# Changing a minibinder against a putative TetR family regulator

The target is a putative TetR family transcriptional regulator from Bacillota.

Target sequence: MGVSERKQKEKEIRRNDIIEAAERVFFTKGYATSTMDDVAKEAEFSKRTVYVYFKSKEQLYFEIMIRGWKLLNTMLEEELNTLLGGNSLQRLRQIGTTLLTFSQLQPNYFEAIVEYETSERDFEKGITDQSREECYAEGEKIFRFLMTTLQQGVEEGSIRKDLDLLNTALILWSSTIGVFNVAKKKANYIKHYHHRNSEELIPEAFELLLTSIKN

Starting minibinder sequence: MADLWRRMSKEQKLKLYRVAFREALRNNADDETLRRIYARVRAVLERQPDLDRMTDEEIARLAADILERA

In silico complex, binder last:
């Protein structure tokens, strides 16, 4: 490894160390109350050094979500490969089951994604930011899984032909995120007023959504 | 695989999964490598029912073996 390659490798290691420090800070203190100073202290770097790598707290948040998306997409690829012979409804159910499993194995990454999906922050055309662009690219992979599976279902006759598949994919995603968000944030309300464990809503939501599109 | 995830403690899943994937992400593993690591973590978890009794060093060694074979 030449001098230029060694310096590039060392920069990448420091970059990843800063992202991991940001994970610890954001996941314990909360994103809104965390600062770049907190991240610098946790990473054991100067604030100036951290700013060499990341210009904002938001860039770090996108990097954290990229890690979450990569892990989720990896799980989806593996689980869907075991169902290549299954019909589209089975594959859609597997997408939901895998998302539920991910939420249990990586609750902090999942929460970071849900918080962004339900926040006022949105895509802004013309913003040039590699972390933002990569985050959206990784997130679009789950949309691709949904679209491919819905198209298969229409072709094989298991899913209704009268659906706008793009809108259906967006509705399936948004409805699922909404149920996760409510089940987490309103668990006490649901238990106190309705005598239900809110975590049970998630698999029931999957079945209701599948029934709504079933041929 | 779904049966394994239902039977395992959250702590067992988190310890092995976190160590193996953190190192893979730190080394910028590509998507295919990450998928192979996931499959091996699934297989190891099926064969190691008392993971939560292992020391952190033993879990790290198991994670390193997973990464080398991926």
């Amino acid at each position: 490894m030449g001098v230029s390659e060694r310096k590039q490798k060392e920069k990448e290691i420091r970059r990843n160390d800063i992202i991991e420090a940001a994970e610890r800070v954001f996941f314990t203190k909360g994103y809104a109350t965390s600062t770049m100073d907190d991240v610098a202290k946790e990473a054991e770097f100067s604030k100036r050094t951290v700013y060499v790598y990341f210009k904002s707290k938001e860039q770090l948040y996108f990097e954290i979500m990229i890690r979450g998306w990569k892990l989720l997409n990896t799980m989806l690829e593996e689980e869907l490969n075991t169902l290549l012979g299954g019909n589209s409804l089975q594959r859609l159910r597997q997408i939901g089951t895998t998302l539920l499993t991910f939420s249990q194995l990586q609750p902090n990454y999942f929460e970071a994604i849900v918080e962004y999906e339900t926040s006022e922050r949105d895509f802004e055309k013309g913003i040039t930011d590699q972390s933002r662009e990569e985050c959206y690219a990784e997130g679009e992979k789950i949309f691709r899984f949904l679209m491919t599976t819905l198209q298969q279902g229409v072709e094989e006759g298991s899913i209704r032909k009268d659906l706008d598949l793009l809108n259906t994919a967006l509705i399936l995603w948004s409805s699922t995120i909404g149920v996760f968000n409510v089940a987490k944030k309103k668990a006490n309300y649901i238990k106190h007023y309705h005598h239900r464990n809110s975590e049970e809503l998630i698999p029931e939501a999957f079945e209701l959504l599948l029934t709504s599109i079933k041929n | 695989m779904a049966d394994l995830w239902r039977r395992m403690s959250k702590e067992q899943k988190l310890k092995l999964y976190r160590v193996a994937f953190r190192e893979a992400l730190r080394n910028n593993a590509d998507d295919e490598t990450l998928r192979r690591i996931y499959a091996r973590v699934r297989a190891v978890l099926e064969r190691q029912p008392d993971l939560d009794r292992m020391t952190d060093e033993e879990i790290a060694r198991l994670a390193a073996d997973i990464l080398e074979r991926a």

Every structure and binding outcome here is computed rather than measured.

## Mutant 1: F to Y at position 21, L to A at position 34

Relative to the starting design, our first template, this mutant is predicted to bind worse. In the template, F21 on helix 2 rests against the target's L71, and L34 on helix 3 against its T74. The mutant cannot be placed reliably, so its contacts are unknown. A hydroxyl beside a leucine could be costly, as could the space left by alanine, but the two effects cannot be separated. Neither change is kept.

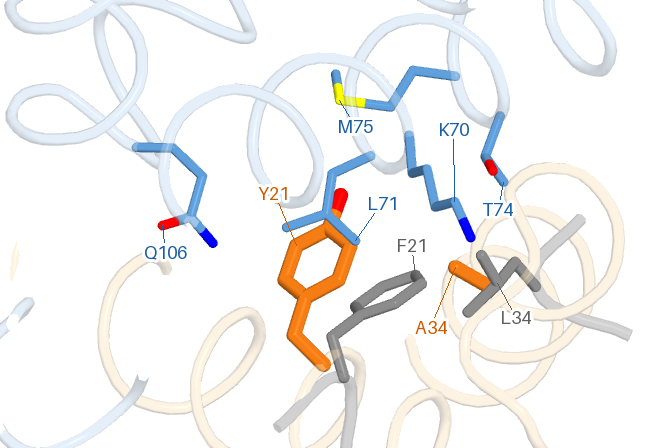
F to Y at position 21 and L to A at position 34, laid onto the template's pose, with old side chains gray, new ones orange and target residues, including L71 and T74, blue. Throughout, dashed lines are the polar contacts of just the one model drawn; the description keeps to bonds found in a majority of the models.

## Mutant 2: L to Y at position 14, L to M at position 25

Predicted affinity for this mutant stays about the same. On the template's helix 2, L14 touches the target's L105, while L25 lies against its R67 and L71. Both replacements retain nonpolar surface, which may make them tolerable, but the mutant's pose is too uncertain to tell. The template stands.

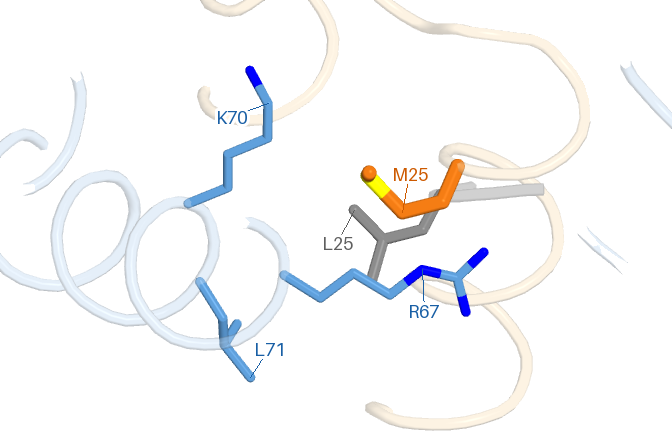
L to M at position 25, with target residues R67, K70 and L71.

## Mutant 3: L to K at position 14, R to Q at position 18

The prediction flags this pair as a gain in affinity. The binder's K14 keeps the contact with target L105 and also reaches target P107, as lysine's long hydrocarbon stem allows. One turn along helix 2, R18 has no consistent partner, whereas Q18 hydrogen-bonds to the backbone of target L105. The binder's loop residue N28 also gains a hydrogen bond to target N16. Either change could be responsible, and both enter the template.

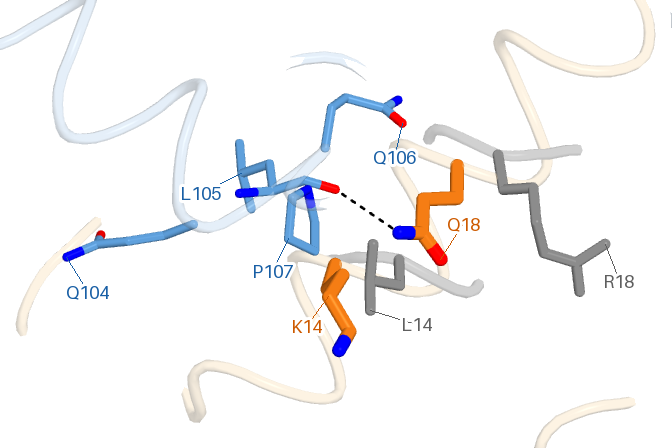
L to K at position 14 and R to Q at position 18, with target residues Q104 to P107.

## Mutant 4: Y to R at position 17, A to S at position 39

With these changes, the binder likely ranks far below the template. The template's Y17, on helix 2, leans on target L105, and its A39, on helix 3, on target E78. No dependable pose emerges for the mutant. I suspect the exchange of an aromatic ring for a charge beside a leucine, though the serine may contribute. Both changes are dropped.

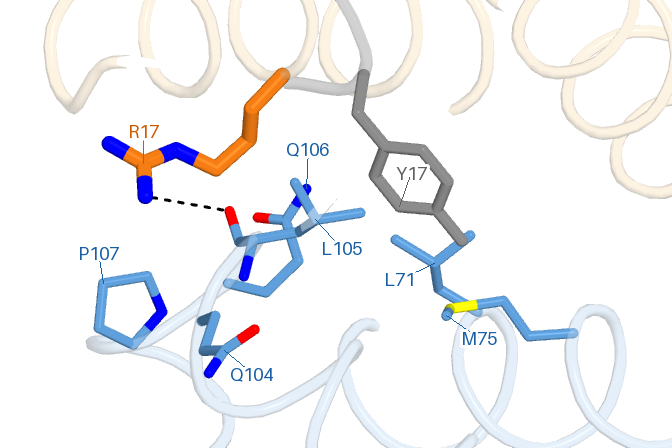
Y to R at position 17, with target residues including L71, M75 and L105.

## Mutant 5: M to I at position 8, A to R at position 39

Compared with the template, this mutant is expected to bind better. The binder's R39 lies against target E78 as alanine does, but adds a salt bridge to it. Position 8, on helix 1, makes no lasting target contact as either methionine or isoleucine, and the binder's K14 slips off target P107. The new charge pair is the obvious explanation, although this mutant does not isolate it. Both changes are carried forward.

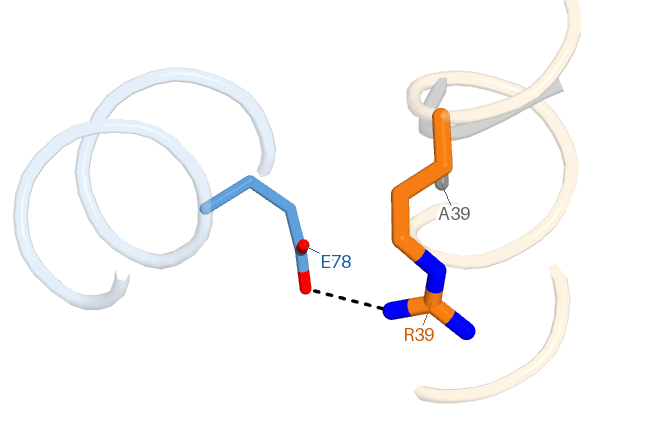
A to R at position 39, with target residue E78.

## Mutant 6: R to K at positions 26 and 39

Predicted affinity for the double lysine mutant goes down. On helix 2, K26 preserves the backbone hydrogen bond with target N16 and still touches target E20, but loses arginine's salt bridge to that glutamate. The binder's K39 likewise touches target E78 without the bridge. Charge is unchanged, so arginine's reach and broad guanidinium group seem to matter at one site or both. The template keeps its arginines.

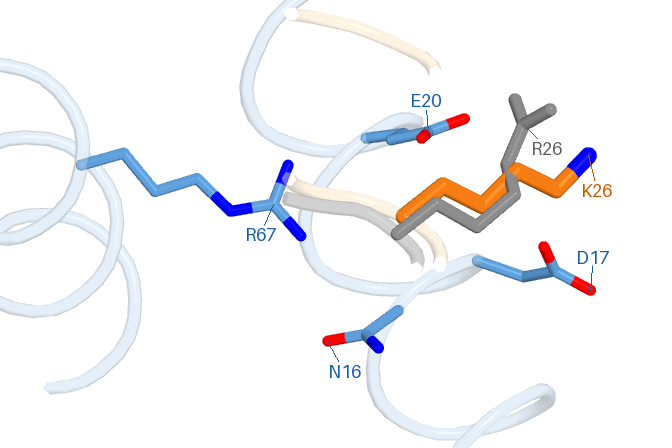
R to K at position 26, with target residues N16, D17, E20 and R67.

## Mutant 7: E to P at position 11

Here the computed verdict is higher affinity. Neither side chain holds a contact with the target. Position 11 lies near the start of helix 2, where proline is often comfortable, and a stiffer backbone may help seat its neighbours. The binder's I8 now meets target L105 and its K14 hydrogen-bonds to the backbone of target Q104, while its R35 gives up a salt bridge to target E78. The benefit appears indirect, and P11 joins the template.

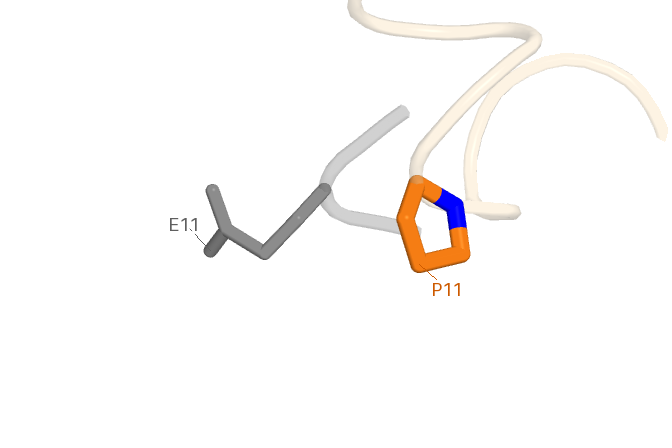
E to P at position 11, with no target residue near enough to draw.

## Mutant 8: W to L at position 5

With this change, the binder likely ranks alongside the template. On helix 1, W5 sits on target T101, and L5 touches both that residue and target L100. The binder's L4 comes onto target T98 and T101, and its R7 forms a salt bridge with target E79. In exchange, binder K14 loses its bond to target Q104, and binder Y17 leaves target Q106. Gains and losses plausibly cancel, and W5 stays.

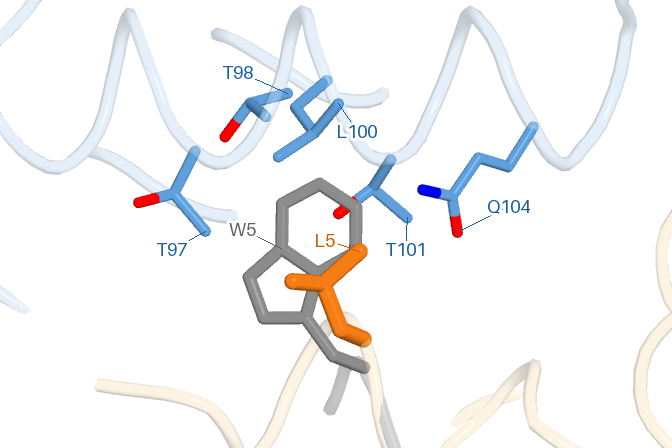
W to L at position 5, with target residues including T98, L100 and T101.

## Mutant 9: Y to I at position 17

Relative to the template, this mutant is predicted to bind far worse. The binder's Y17 spans target M75, L105 and Q106, whereas I17 reaches only L105. The losses spread: binder I8, L25 and L34 come away from target L105, L71 and T74, respectively, although binder F21 picks up T74. With the rest of this template unchanged, the short, branched side chain seems unable to support the same fit as the ring. Y17 is retained.

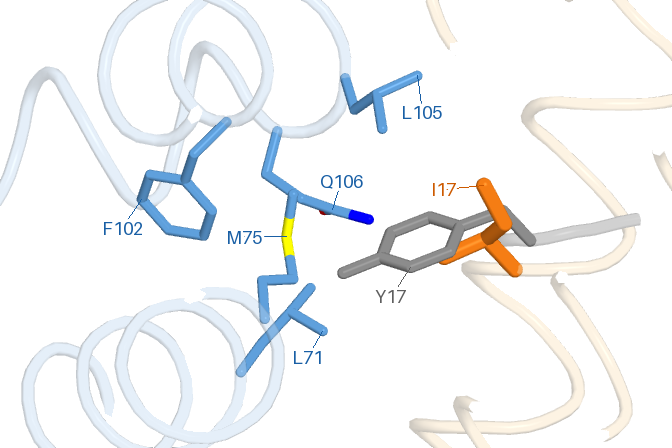
Y to I at position 17, with target residues including M75, L105 and Q106.

## Mutant 10: D to T at position 3

Modelled affinity remains about level. Near the beginning of helix 1, neither aspartate nor threonine engages the target steadily, so the interface presumably has little use for this charge. The change is not adopted.

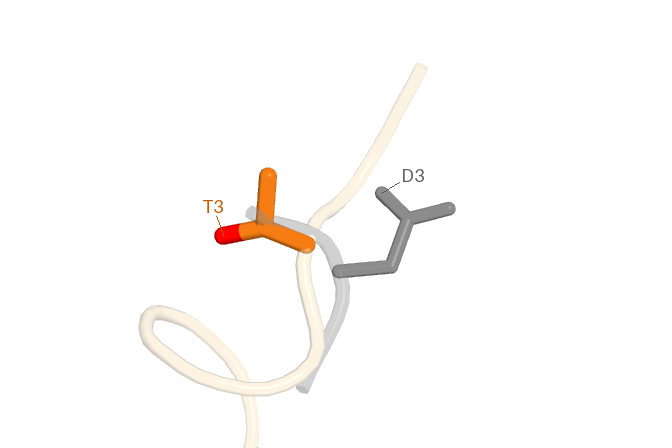
D to T at position 3, with no target residue close enough to show.

## Mutant 11: Q to R at position 48

The affinity prediction comes back essentially flat. This binder loop position has no regular target partner before or after, so the added positive charge apparently finds nothing to pair with. The template is unchanged.

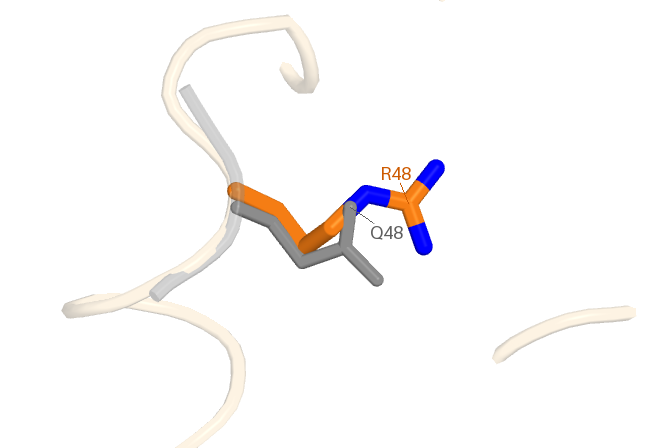
Q to R at position 48, with no target residue within drawing range.

## Mutant 12: W to L at position 5, Y to I at position 17

With both changes together, the binder likely ranks level with the template. The binder's I17 again keeps only target L105, and its L5 takes over tryptophan's contact with target T101. Binder K14 loses its bond to target Q104 and binder L34 leaves target T74, but binder L4 now lies across target T97, T98 and T101.

Since I17 alone carries a large predicted penalty, L5 evidently compensates, perhaps by letting helix 1 settle against those threonines. The cost of a change can thus depend on the rest of the sequence. Neither is carried forward.

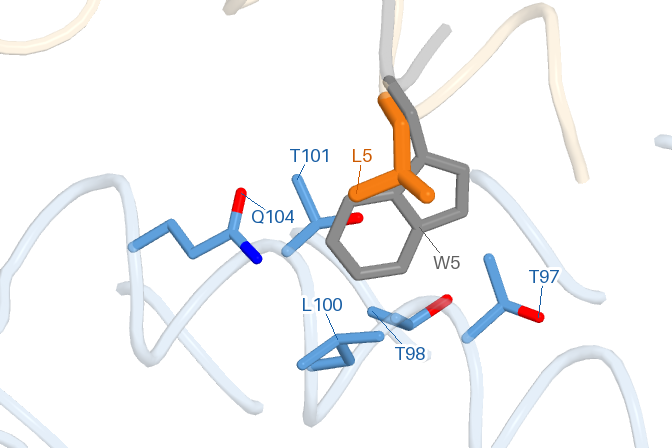
W to L at position 5, with target residues including T97, T98 and T101.

## Mutant 13: L to N at position 4

Against the template, this mutant is predicted to bind more weakly. Neither L4 nor N4 makes a persistent target contact here. The binder's K14 loses its bond to target Q104, while its R35 gains contact with target T74 and a salt bridge to target E78. These shifts do not clearly explain the result; asparagine's low helix propensity may unsettle helix 1. L4 stays.

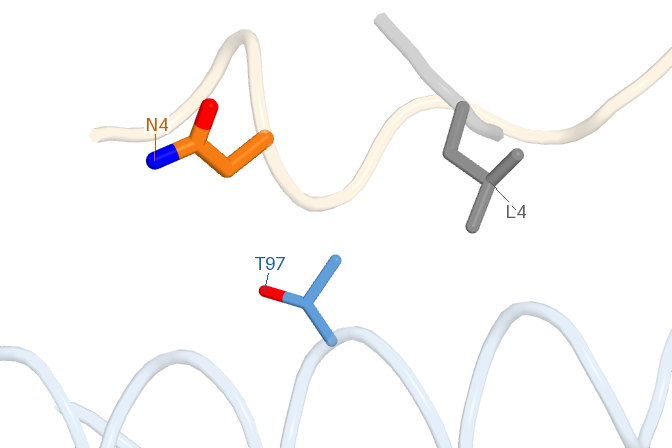
L to N at position 4, with the template laid onto the mutant's pose and target residue T97 shown.

## Mutant 14: R to A at position 22, V to A at position 41

Computed affinity for the double alanine mutant falls. Neither R22 on helix 2 nor V41 on helix 3 has a stable target partner; A22 only grazes target E20, and A41 still has none. Elsewhere, binder Y17 leaves target M75 and Q106, and binder K14 loses its bond to target Q104. Binder I8 gains target T101, and binder R35 gains target T74 and a bridge to E78. Trimming either side chain may weaken the binder's internal support for the interface. Both changes are discarded.

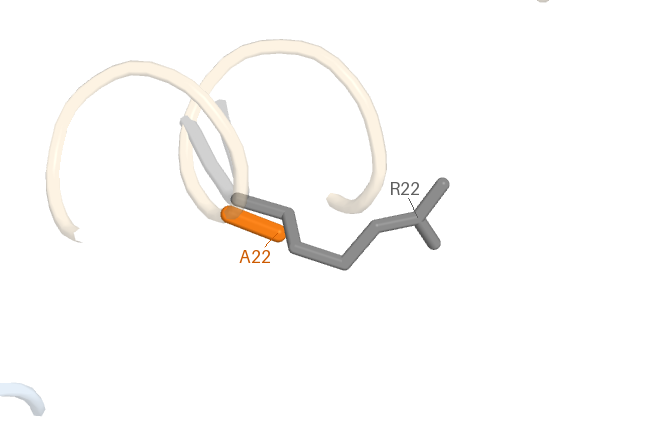
R to A at position 22, with no target residue near enough to appear.

## Mutant 15: R to Y at position 26

The prediction marks affinity as down. The template's R26 forms salt bridges with target D17 and E20. Tyrosine keeps the backbone hydrogen bond with target N16, lies against N16, D17 and E20, and hydrogen-bonds to D17, but cannot pair charges. Taken with the lysine mutant, this suggests that the acidic patch favors salt bridges over simple contact. R26 remains.

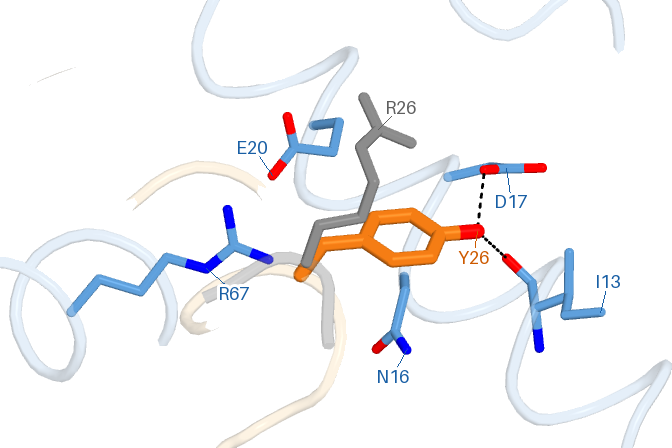
R to Y at position 26, with target residues including N16, D17 and E20.

## Mutant 16: N to R at position 28

With arginine here, the binder likely ranks below the template. The loop's N28 hydrogen-bonds to target N16. R28 merely touches that residue and brings its positive charge close to target R15. A lost bond and added repulsion would both fit the outcome, and N28 is kept.

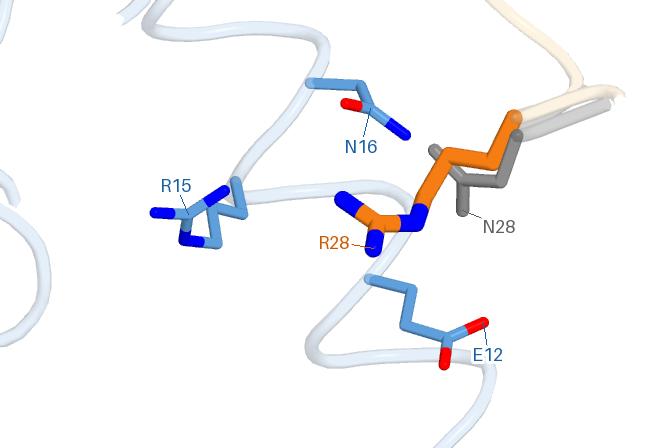
N to R at position 28, with target residues E12, R15 and N16.

## Mutant 17: Y to F at position 38

Relative to the template, this mutant is expected to bind less well. On helix 3, Y38 lies across target T74, M75, E78 and E79 and hydrogen-bonds to E79. Phenylalanine keeps most of that footprint but loses the bond and the T74 contact. Only the hydroxyl differs, so it appears to help anchor the ring. Y38 stays.

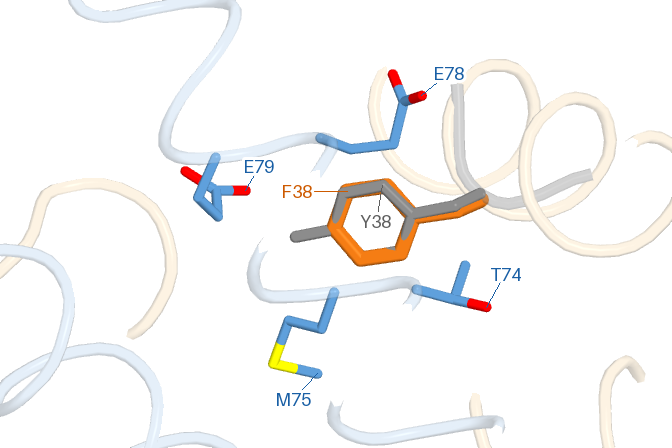
Y to F at position 38, with target residues T74, M75, E78 and E79.

## The changes carried forward

The best design is mutant 7, predicted to bind far better than the start. It carries M to I at position 8, E to P at position 11, L to K at position 14, R to Q at position 18 and A to R at position 39.

Final sequence: MADLWRRISKPQKKKLYQVAFREALRNNADDETLRRIYRRVRAVLERQPDLDRMTDEEIARLAADILERA

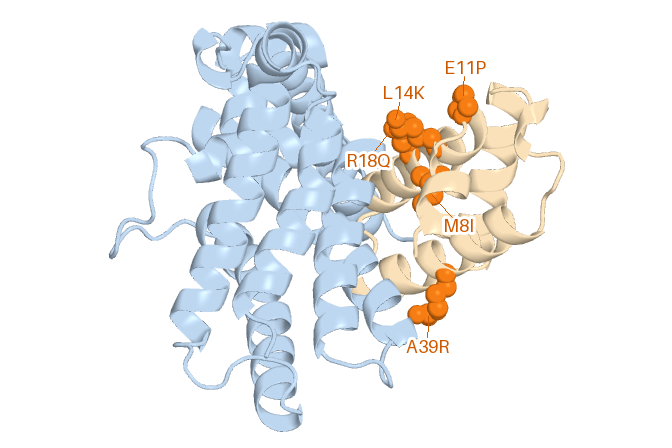
The final complex, with the target pale blue, the binder pale orange and side chains that differ from the start as orange spheres.

## What this target wants from a binder

The predictions favor a nonpolar centre, with binder Y17, F21, L25, L34 and Y38 covering target L71, T74, M75 and L105. The clearest evidence concerns the tyrosines: position 38 does better with its hydroxyl, and position 17 tolerates isoleucine only when leucine also replaces W5.

Around that centre, they favor arginine at binder position 26 for target D17 and E20, and probably at position 39 for target E78. Binder R35 and R42 pair with the neighbouring target E77 and E79, though neither is varied here. Neutral amides suit position 28, facing target N16, and perhaps position 18, facing the backbone of target L105, where the benefit cannot be separated from that of binder K14. Proline at position 11 is predicted to help without a direct contact.

The predictions argue against giving up the arginine salt bridges, placing positive charge near target R15, or shrinking the central side chains or making them more polar without compensation. Binder positions 3 and 48 look tolerant, but the results at position 4 and the 22 and 41 pair warn that a residue without a target contact is not necessarily free to change.